The starting design was a 68-residue helical minibinder that laid its first and third helices against a LysR family transcriptional regulator from Actinomycetes.

Target sequence: MDTRKLKYFLAVVDHDGFNRAAEHLLIAQPSLSQTIASLEKDLGVPLFHRIGRRAILSEAGKELVGPARLVMRDLDAAQSAVQALRGVRSGRLDITTMPSPGI

Starting binder: SMTRAETRELLAEILARGATDDEKKLEKFKKEMKEAKKTAKSEDEAVEKIMILLVLFLEEVEEEDNNN

In silico complex, binder last:
Amino acid sequence: MDTRKLKYFLAVVDHDGFNRAAEHLLIAQPSLSQTIASLEKDLGVPLFHRIGRRAILSEAGKELVGPARLVMRDLDAAQSAVQALRGVRSGRLDITTMPSPGI
Amino acid sequence: SMTRAETRELLAEILARGATDDEKKLEKFKKEMKEAKKTAKSEDEAVEKIMILLVLFLEEVEEEDNNN
Repeated sequence: MDTRKLKYFLAVVDHDGFNRAAEHLLIAQPSLSQTIASLEKDLGVPLFHRIGRRAILSEAGKELVGPARLVMRDLDAAQSAVQALRGVRSGRLDITTMPSPGI
Repeated sequence: SMTRAETRELLAEILARGATDDEKKLEKFKKEMKEAKKTAKSEDEAVEKIMILLVLFLEEVEEEDNNN
């Protein structure tokens, strides 16, 4: 599952820059920059402004942080819920894996 | 100006487009998200339905890739 665009965006935010984020992710900085540029194109707005060597969150970037974190968290929860339902369907019954969907 | 469900729909579409170039599947997925928003009784329900739809879409794409 490819969640790279949001994962990389949050890494730039969390590590205060493209270079530090690339080091954390163990990838080349041009690859990180290219992925972020692709996300900006998808959204139709810049998420960062380059001022000198620093990357500053745009207003859209500031607004995206919260929703991006929630999507990543909720994706994990939804994956677990689907897998638990499929486990029950396959004849495996495990009360400890019963999801709390909509509840 | 965008609701939570609208924001979630946009981000879910971005993730789906990252997983496949199949425009027919993407259009079907987008219609399913619109229907989920329309029928949901709350923003929380809409968001939950969108996330379930996204997981099912991504797993279908992965299964097709693994079977090829």

On the binder's first helix, Leu10, Leu11, Ile14 and Leu15 covered a largely hydrophobic patch that included the target's Leu6, Leu43, Leu64 and Val71. On the third, Met51, Leu54 and Val55 followed the target helix from Asp74 to Val82. Two salt bridges joined binder Arg8 to target Asp74 and binder Glu59 to target Arg86. All structures and effects on binding here are calls made by a computer model, not measurements.

The first design combined Thr7Gln and Gly18Asp in the first helix and was predicted to be neutral. Gln7 only grazed the target's Pro67, where threonine had rested snugly. Asp18 gained a salt bridge to the target's Lys5 but sat near its like-charged Asp2, so gains and losses may have cancelled. The starting design remained the parent sequence, the base for further mutations.

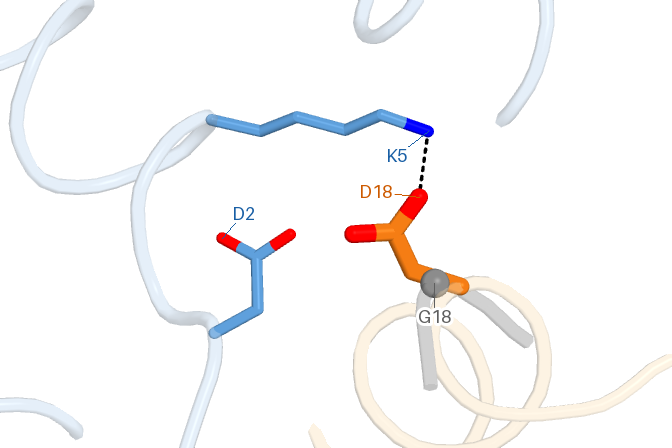
Gly18Asp beside target Asp2 and Lys5, with the old side chain in gray, the new in orange and target residues in blue. The close-ups each come from a single predicted structure, whose polar contacts are dashed; some don't hold up in repeat predictions, and the text doesn't count them.

With Leu11Ile in the first helix and Val47Lys in the third, predicted binding was weaker. Ile11 kept leucine's partners and added the target's Leu6. Lys47 formed a salt bridge with the target's Asp74, which valine had only brushed, but binder Arg8 lost its own. The two positive side chains may have competed for one carboxylate.

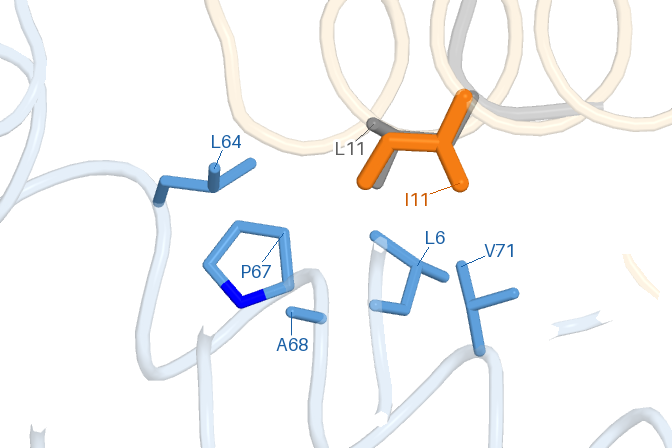
Leu11Ile among target Leu6, Leu64, Pro67, Ala68 and Val71.

Val55Trp, in the third helix, was expected to enhance affinity greatly. The large indole kept valine's contacts with the target's Gln79 and Val82 and reached Met1 in place of Ala78. Farther away, binder Glu35 and Thr39 engaged the target's Thr96, and binder Glu45 met its Ser100, so the gain may not have been purely local. This became the parent sequence.

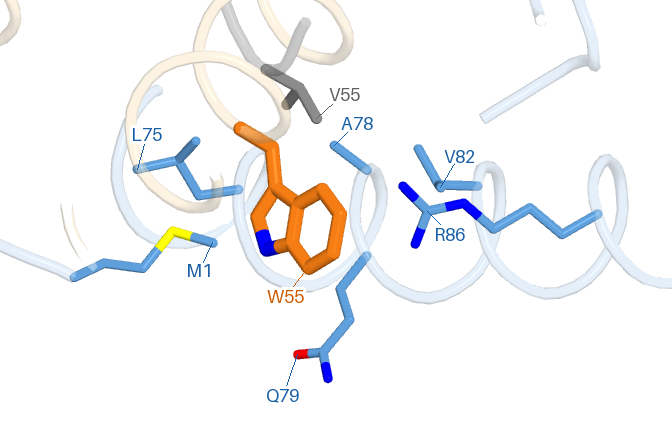
Val55Trp with target Met1, Ala78, Gln79 and Val82.

Glu48Ile, also in the third helix, was predicted to be strongly deleterious. Glutamate had hydrogen-bonded to the target's Ser100 and the backbone of Gly102. Isoleucine cannot make those side-chain bonds and only skimmed Ser100 and Pro101, which probably explains the loss.

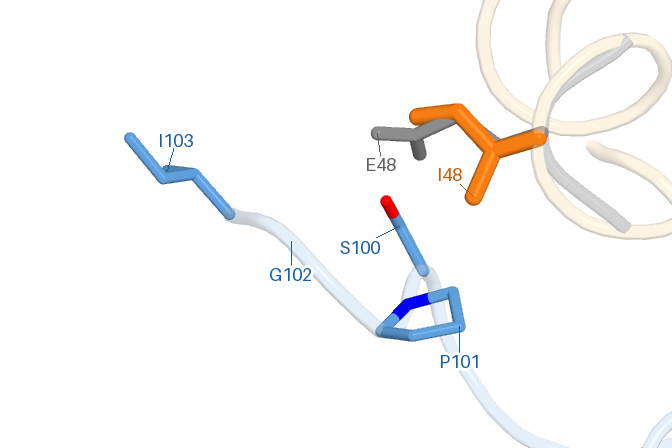
Glu48Ile near target Ser100, Pro101 and Gly102.

The first-helix pair Ile14Glu and Gly18His was expected to hurt badly, and the model could not place the binder with confidence. Ile14 had lain against the target's Asp42 and Leu43, while Gly18 had made only slight contact. A carboxylate between an acid and a leucine is a plausible problem, though histidine may have contributed.

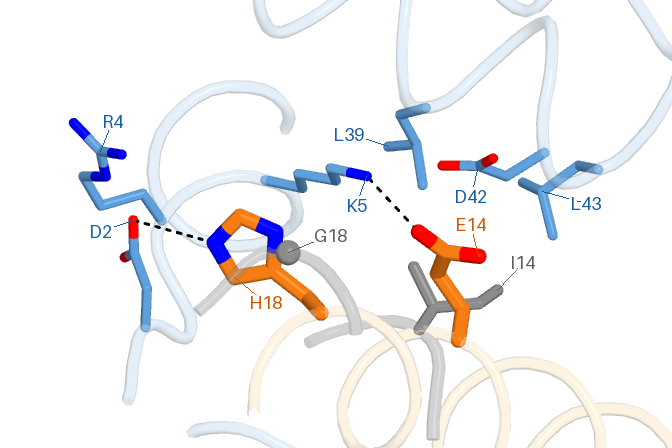
Ile14Glu and Gly18His with target Asp2, Lys5, Asp42 and Leu43.

Glu45Pro with Glu59Phe, both in the third helix, was predicted to bind far more weakly, with no reliable docking. Glu45 had touched the target's Ser100, and Glu59 had paired with its Arg86. Proline can disrupt a helix and phenylalanine cannot form a salt bridge, so either could have been responsible.

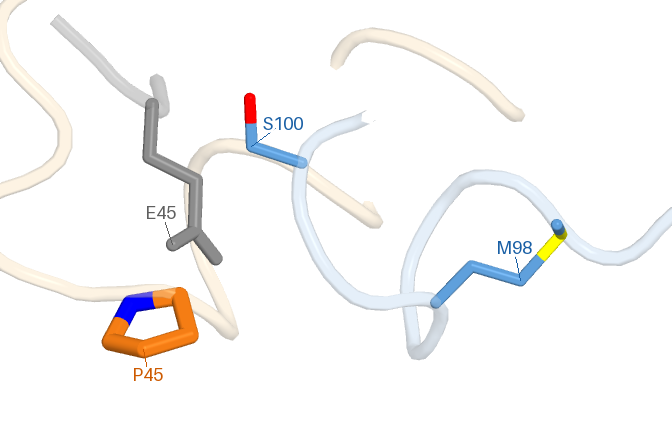
Glu45Pro, laid onto the earlier design's pose, near target Met98 and Ser100.

Predicted binding was also much weaker for Ala19Met with Leu54Ile, and the binder's position was uncertain. Ala19, in the first helix, had scarcely met the target's Asp2, while Leu54, in the third, had leaned on its Leu75. Isoleucine branches closer to the backbone and may have fitted poorly there, but its effect was not isolated.

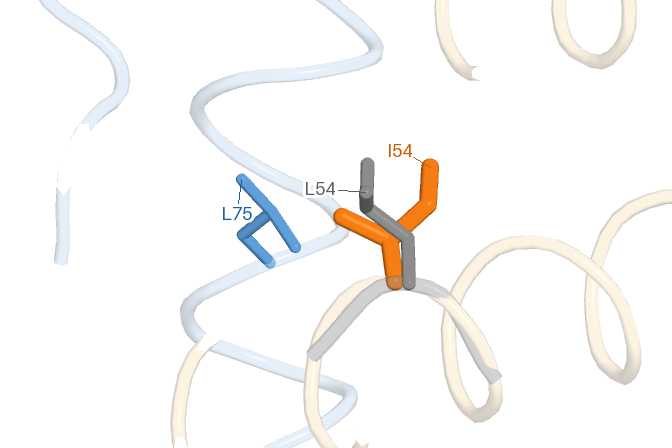
Leu54Ile, laid onto the earlier design's pose, beside target Leu75.

Glu23Pro with Leu58Phe was predicted to be beneficial. Position 23, in the second helix, had no lasting target contact before or after. In the third helix, Phe58 kept leucine's contact with the target's Met1 and extended to Leu75, while binder Arg8 regained a contact with target Val71. The ring's broader hydrophobic surface is an appealing explanation, although proline could have helped indirectly. Both mutations joined the parent sequence.

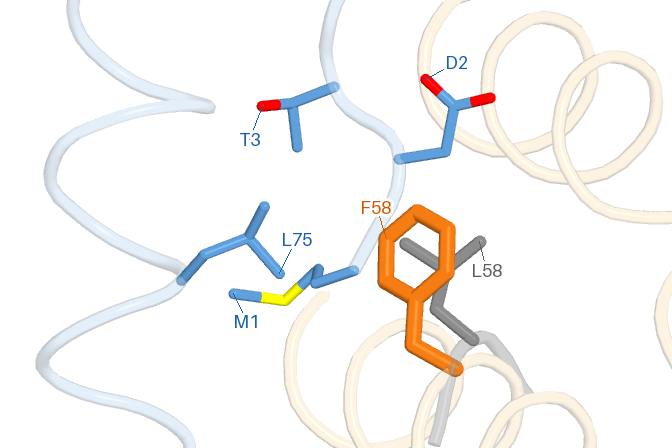
Leu58Phe with target Met1, Asp2, Thr3 and Leu75.

Glu13Leu with Gly18Asp, in the first helix, was expected to reduce affinity. Neither residue at position 13 held a consistent contact with the target. Asp18 again bridged to the target's Lys5 while approaching Asp2, and the attraction may not have repaid the repulsion.

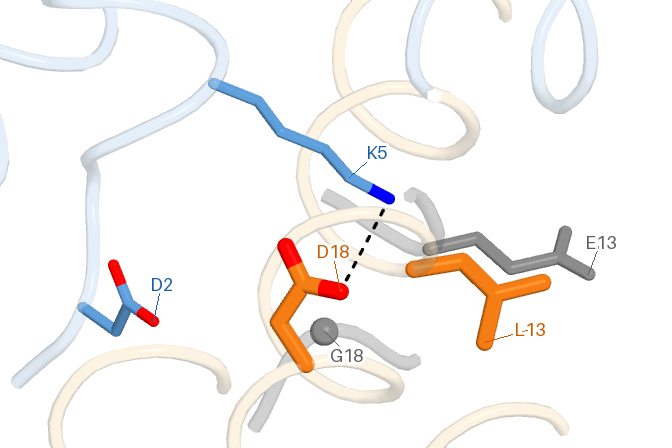
Gly18Asp and Glu13Leu, with target Asp2 and Lys5.

For Ala36Glu with Leu54Val, predicted binding was far weaker, and no trustworthy complex emerged. Ala36, in the second helix, had lightly touched the target's Thr96. The shorter valine might have fallen short of the target's Leu75, though the new charge at position 36 could also have interfered.

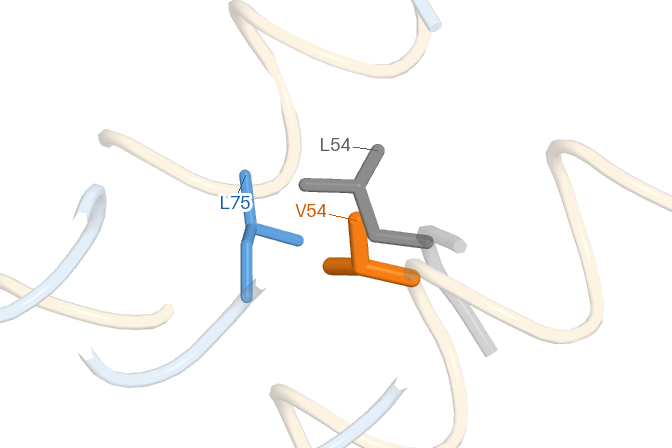
Leu54Val beside target Leu75.

Val47Tyr with Leu54Val was predicted to be severely deleterious, again without a dependable placement. Tyrosine added bulk where Val47 had just reached the target's Asp74. Still, every design with a beta-branched residue at position 54 had lost its docking, which suggested that leucine's shape mattered.

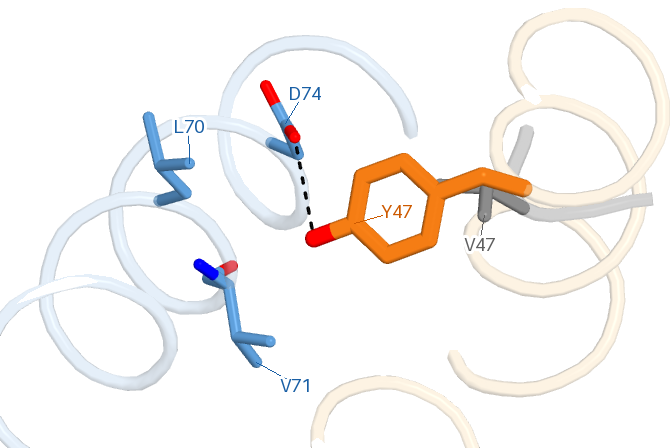
Val47Tyr near target Leu70, Val71 and Asp74.

Gly18Asp on its own was expected to hurt. The salt bridge to the target's Lys5 returned, but the carboxylate lay near both Asp2 and Asp42. Binder Arg8 also lost contact with target Val71, and binder Phe58 with target Leu75. These acidic surroundings appeared to offer aspartate no net benefit.

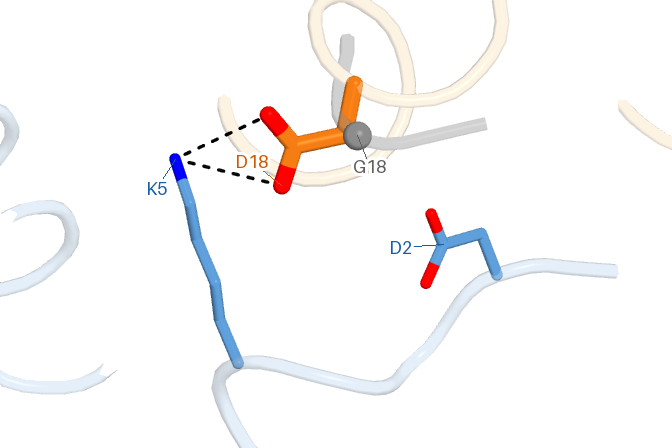
Gly18Asp with target Asp2 and Lys5.

Arg8His with Trp55Val was predicted to bind more tightly. In the first helix, His8 stayed against the target's Val71, added Leu70 and replaced the salt bridge to Asp74 with a hydrogen bond. Binder Arg4 took over the ionic pairing with Asp74. The restored Val55 gave up the target's Met1 but held Ala78, Gln79 and Val82, and binder Phe58 slipped off target Leu75.

Since tryptophan had been favored earlier, the rearrangement around His8 is a tempting explanation, but neither mutation was tested alone in this background. This design became the parent sequence.

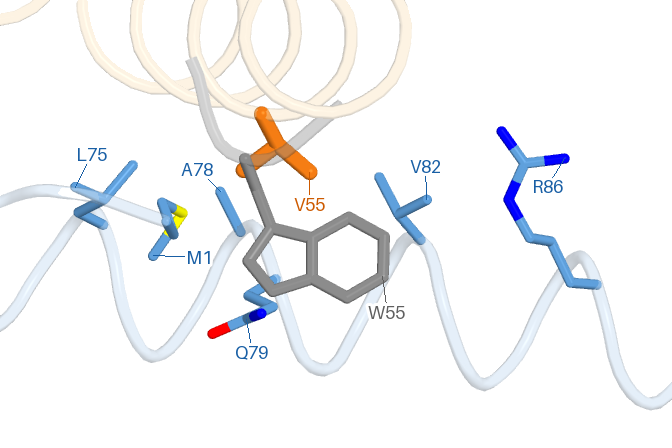
Trp55Val with target Met1, Ala78, Gln79 and Val82.

Ile52Val with Glu59Asp, in the third helix, left predicted binding essentially unchanged. Valine, like isoleucine, made only glancing contact with the target's Ala78 and Val82. Asp59 preserved the salt bridge to target Arg86, suggesting that charge mattered more than length here.

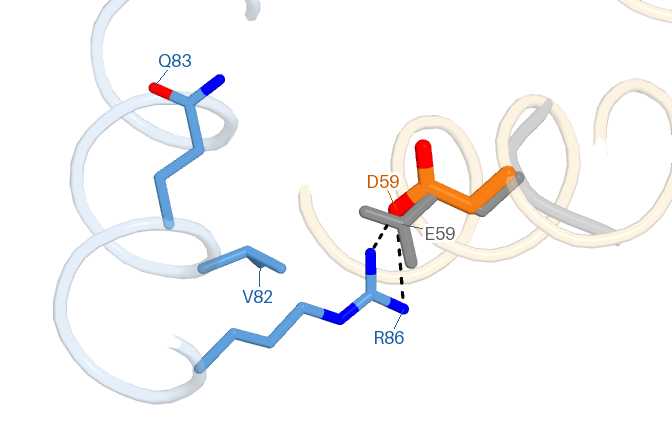
Glu59Asp near target Val82, Gln83 and Arg86.

Leu15Thr with Leu58's replacement changed again, as Phe58Val, was expected to reduce affinity sharply. In the first helix, Thr15 kept the target's Thr3 but lost Leu6. Val58 still touched target Met1, while binder Met51 lost target Val71. Some new contacts appeared elsewhere, but they probably could not compensate for shrinking two hydrophobic side chains.

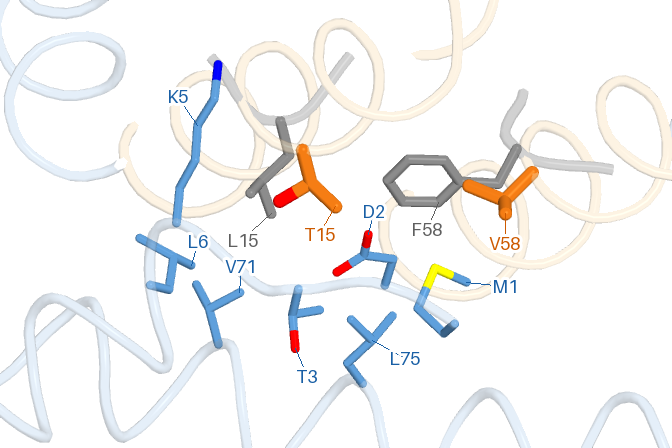
Leu15Thr and Phe58Val with target Met1, Thr3, Leu6 and Leu75.

Thr7Met with Ile52Phe was predicted to be neutral. Met7 rested on the target's Pro67 as threonine had, and Phe52 made firmer contact with its Val82. Both positions seemed to accept extra bulk without rewarding it.

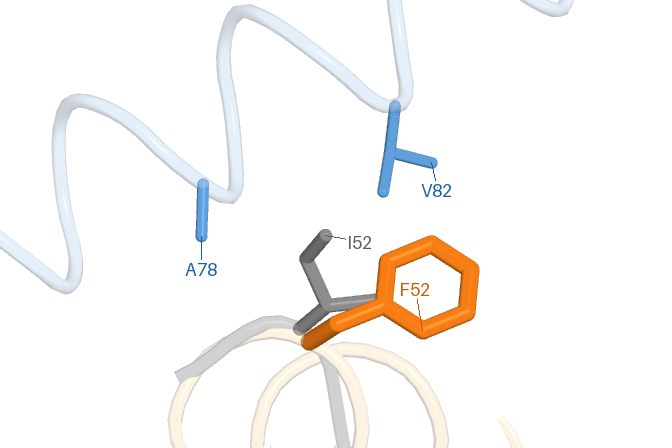
Ile52Phe beside target Ala78 and Val82.

Arg17Lys with Ile52Val was expected to make little difference. In the first helix, Lys17 formed a salt bridge with the target's Asp42, which arginine had only approached, and Val52 remained marginal. Salt bridges at an interface's edge compete with water, which may be why this one added little.

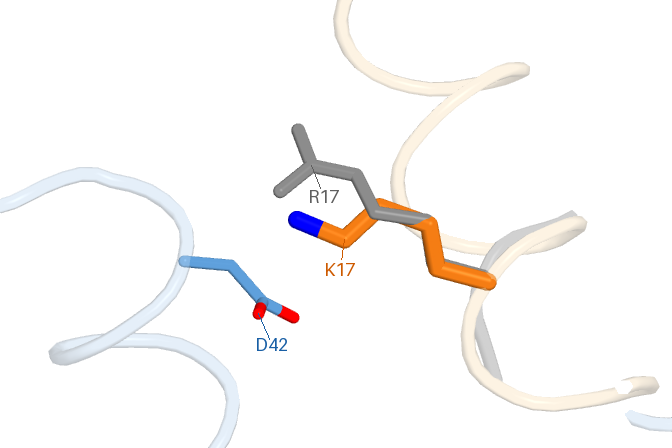
Arg17Lys beside target Asp42.

With Leu54Met and Glu62Asn, both in the third helix, predicted binding was weaker. Met54 still met the target's Leu75 and position 62 still grazed its Met1, but binder Met51 lost target Val71. Flexible methionine may have supported this region less well than leucine, though the contacts do not settle the cause.

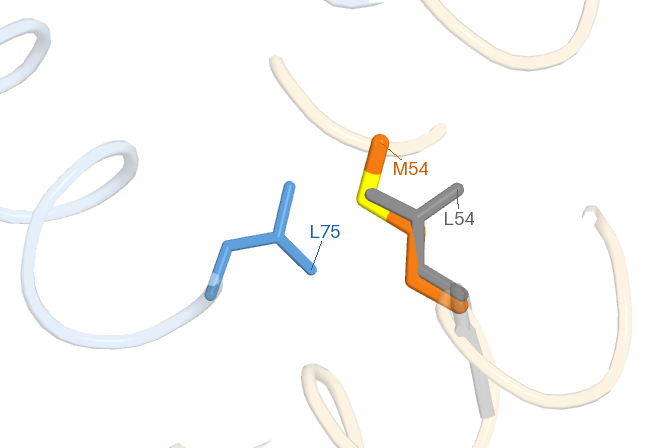
Leu54Met beside target Leu75.

The best design overall came from the Arg8His and Trp55Val step. It differed from the start by Arg8His, Glu23Pro and Leu58Phe, and was predicted to bind far more tightly, with a confidently modelled interface.

Final binder: SMTRAETHELLAEILARGATDDPKKLEKFKKEMKEAKKTAKSEDEAVEKIMILLVLFFEEVEEEDNNN

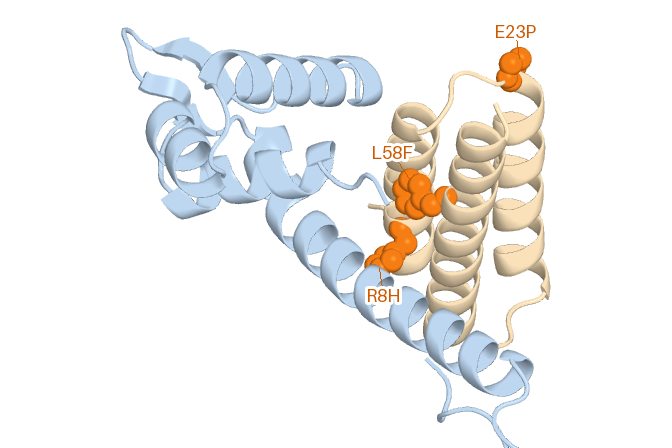
The final complex, with the target in pale blue, the binder in pale orange and side chains that differ from the start as orange spheres.

For this target, the predictions favor two helices with well-fitted hydrophobic faces. On the first, binder Leu11 covers target Leu6, Leu64, Pro67 and Val71, Ile14 meets target Leu43, and Leu15 meets target Thr3 and Leu6. On the third, binder Met51 and Leu54 share target Leu75, Val55 covers target Ala78 to Val82, and Phe58 rests on target Met1. Tryptophan at 55 helped in one background but was not essential.

The favored polar partners are binder His8 and Arg4 for target Asp74, and an acid at binder position 59 for target Arg86. Binder positions 7, 17 and 52 appear tolerant.

The predictions argue against aspartate at binder position 18 and against losing the hydrogen bonds of Glu48 where they form. With less certainty, because these mutations came in pairs, they also discourage replacing Leu54, putting an acid at 14, shrinking 15 and 58, adding lysine at 47 or placing proline at 45.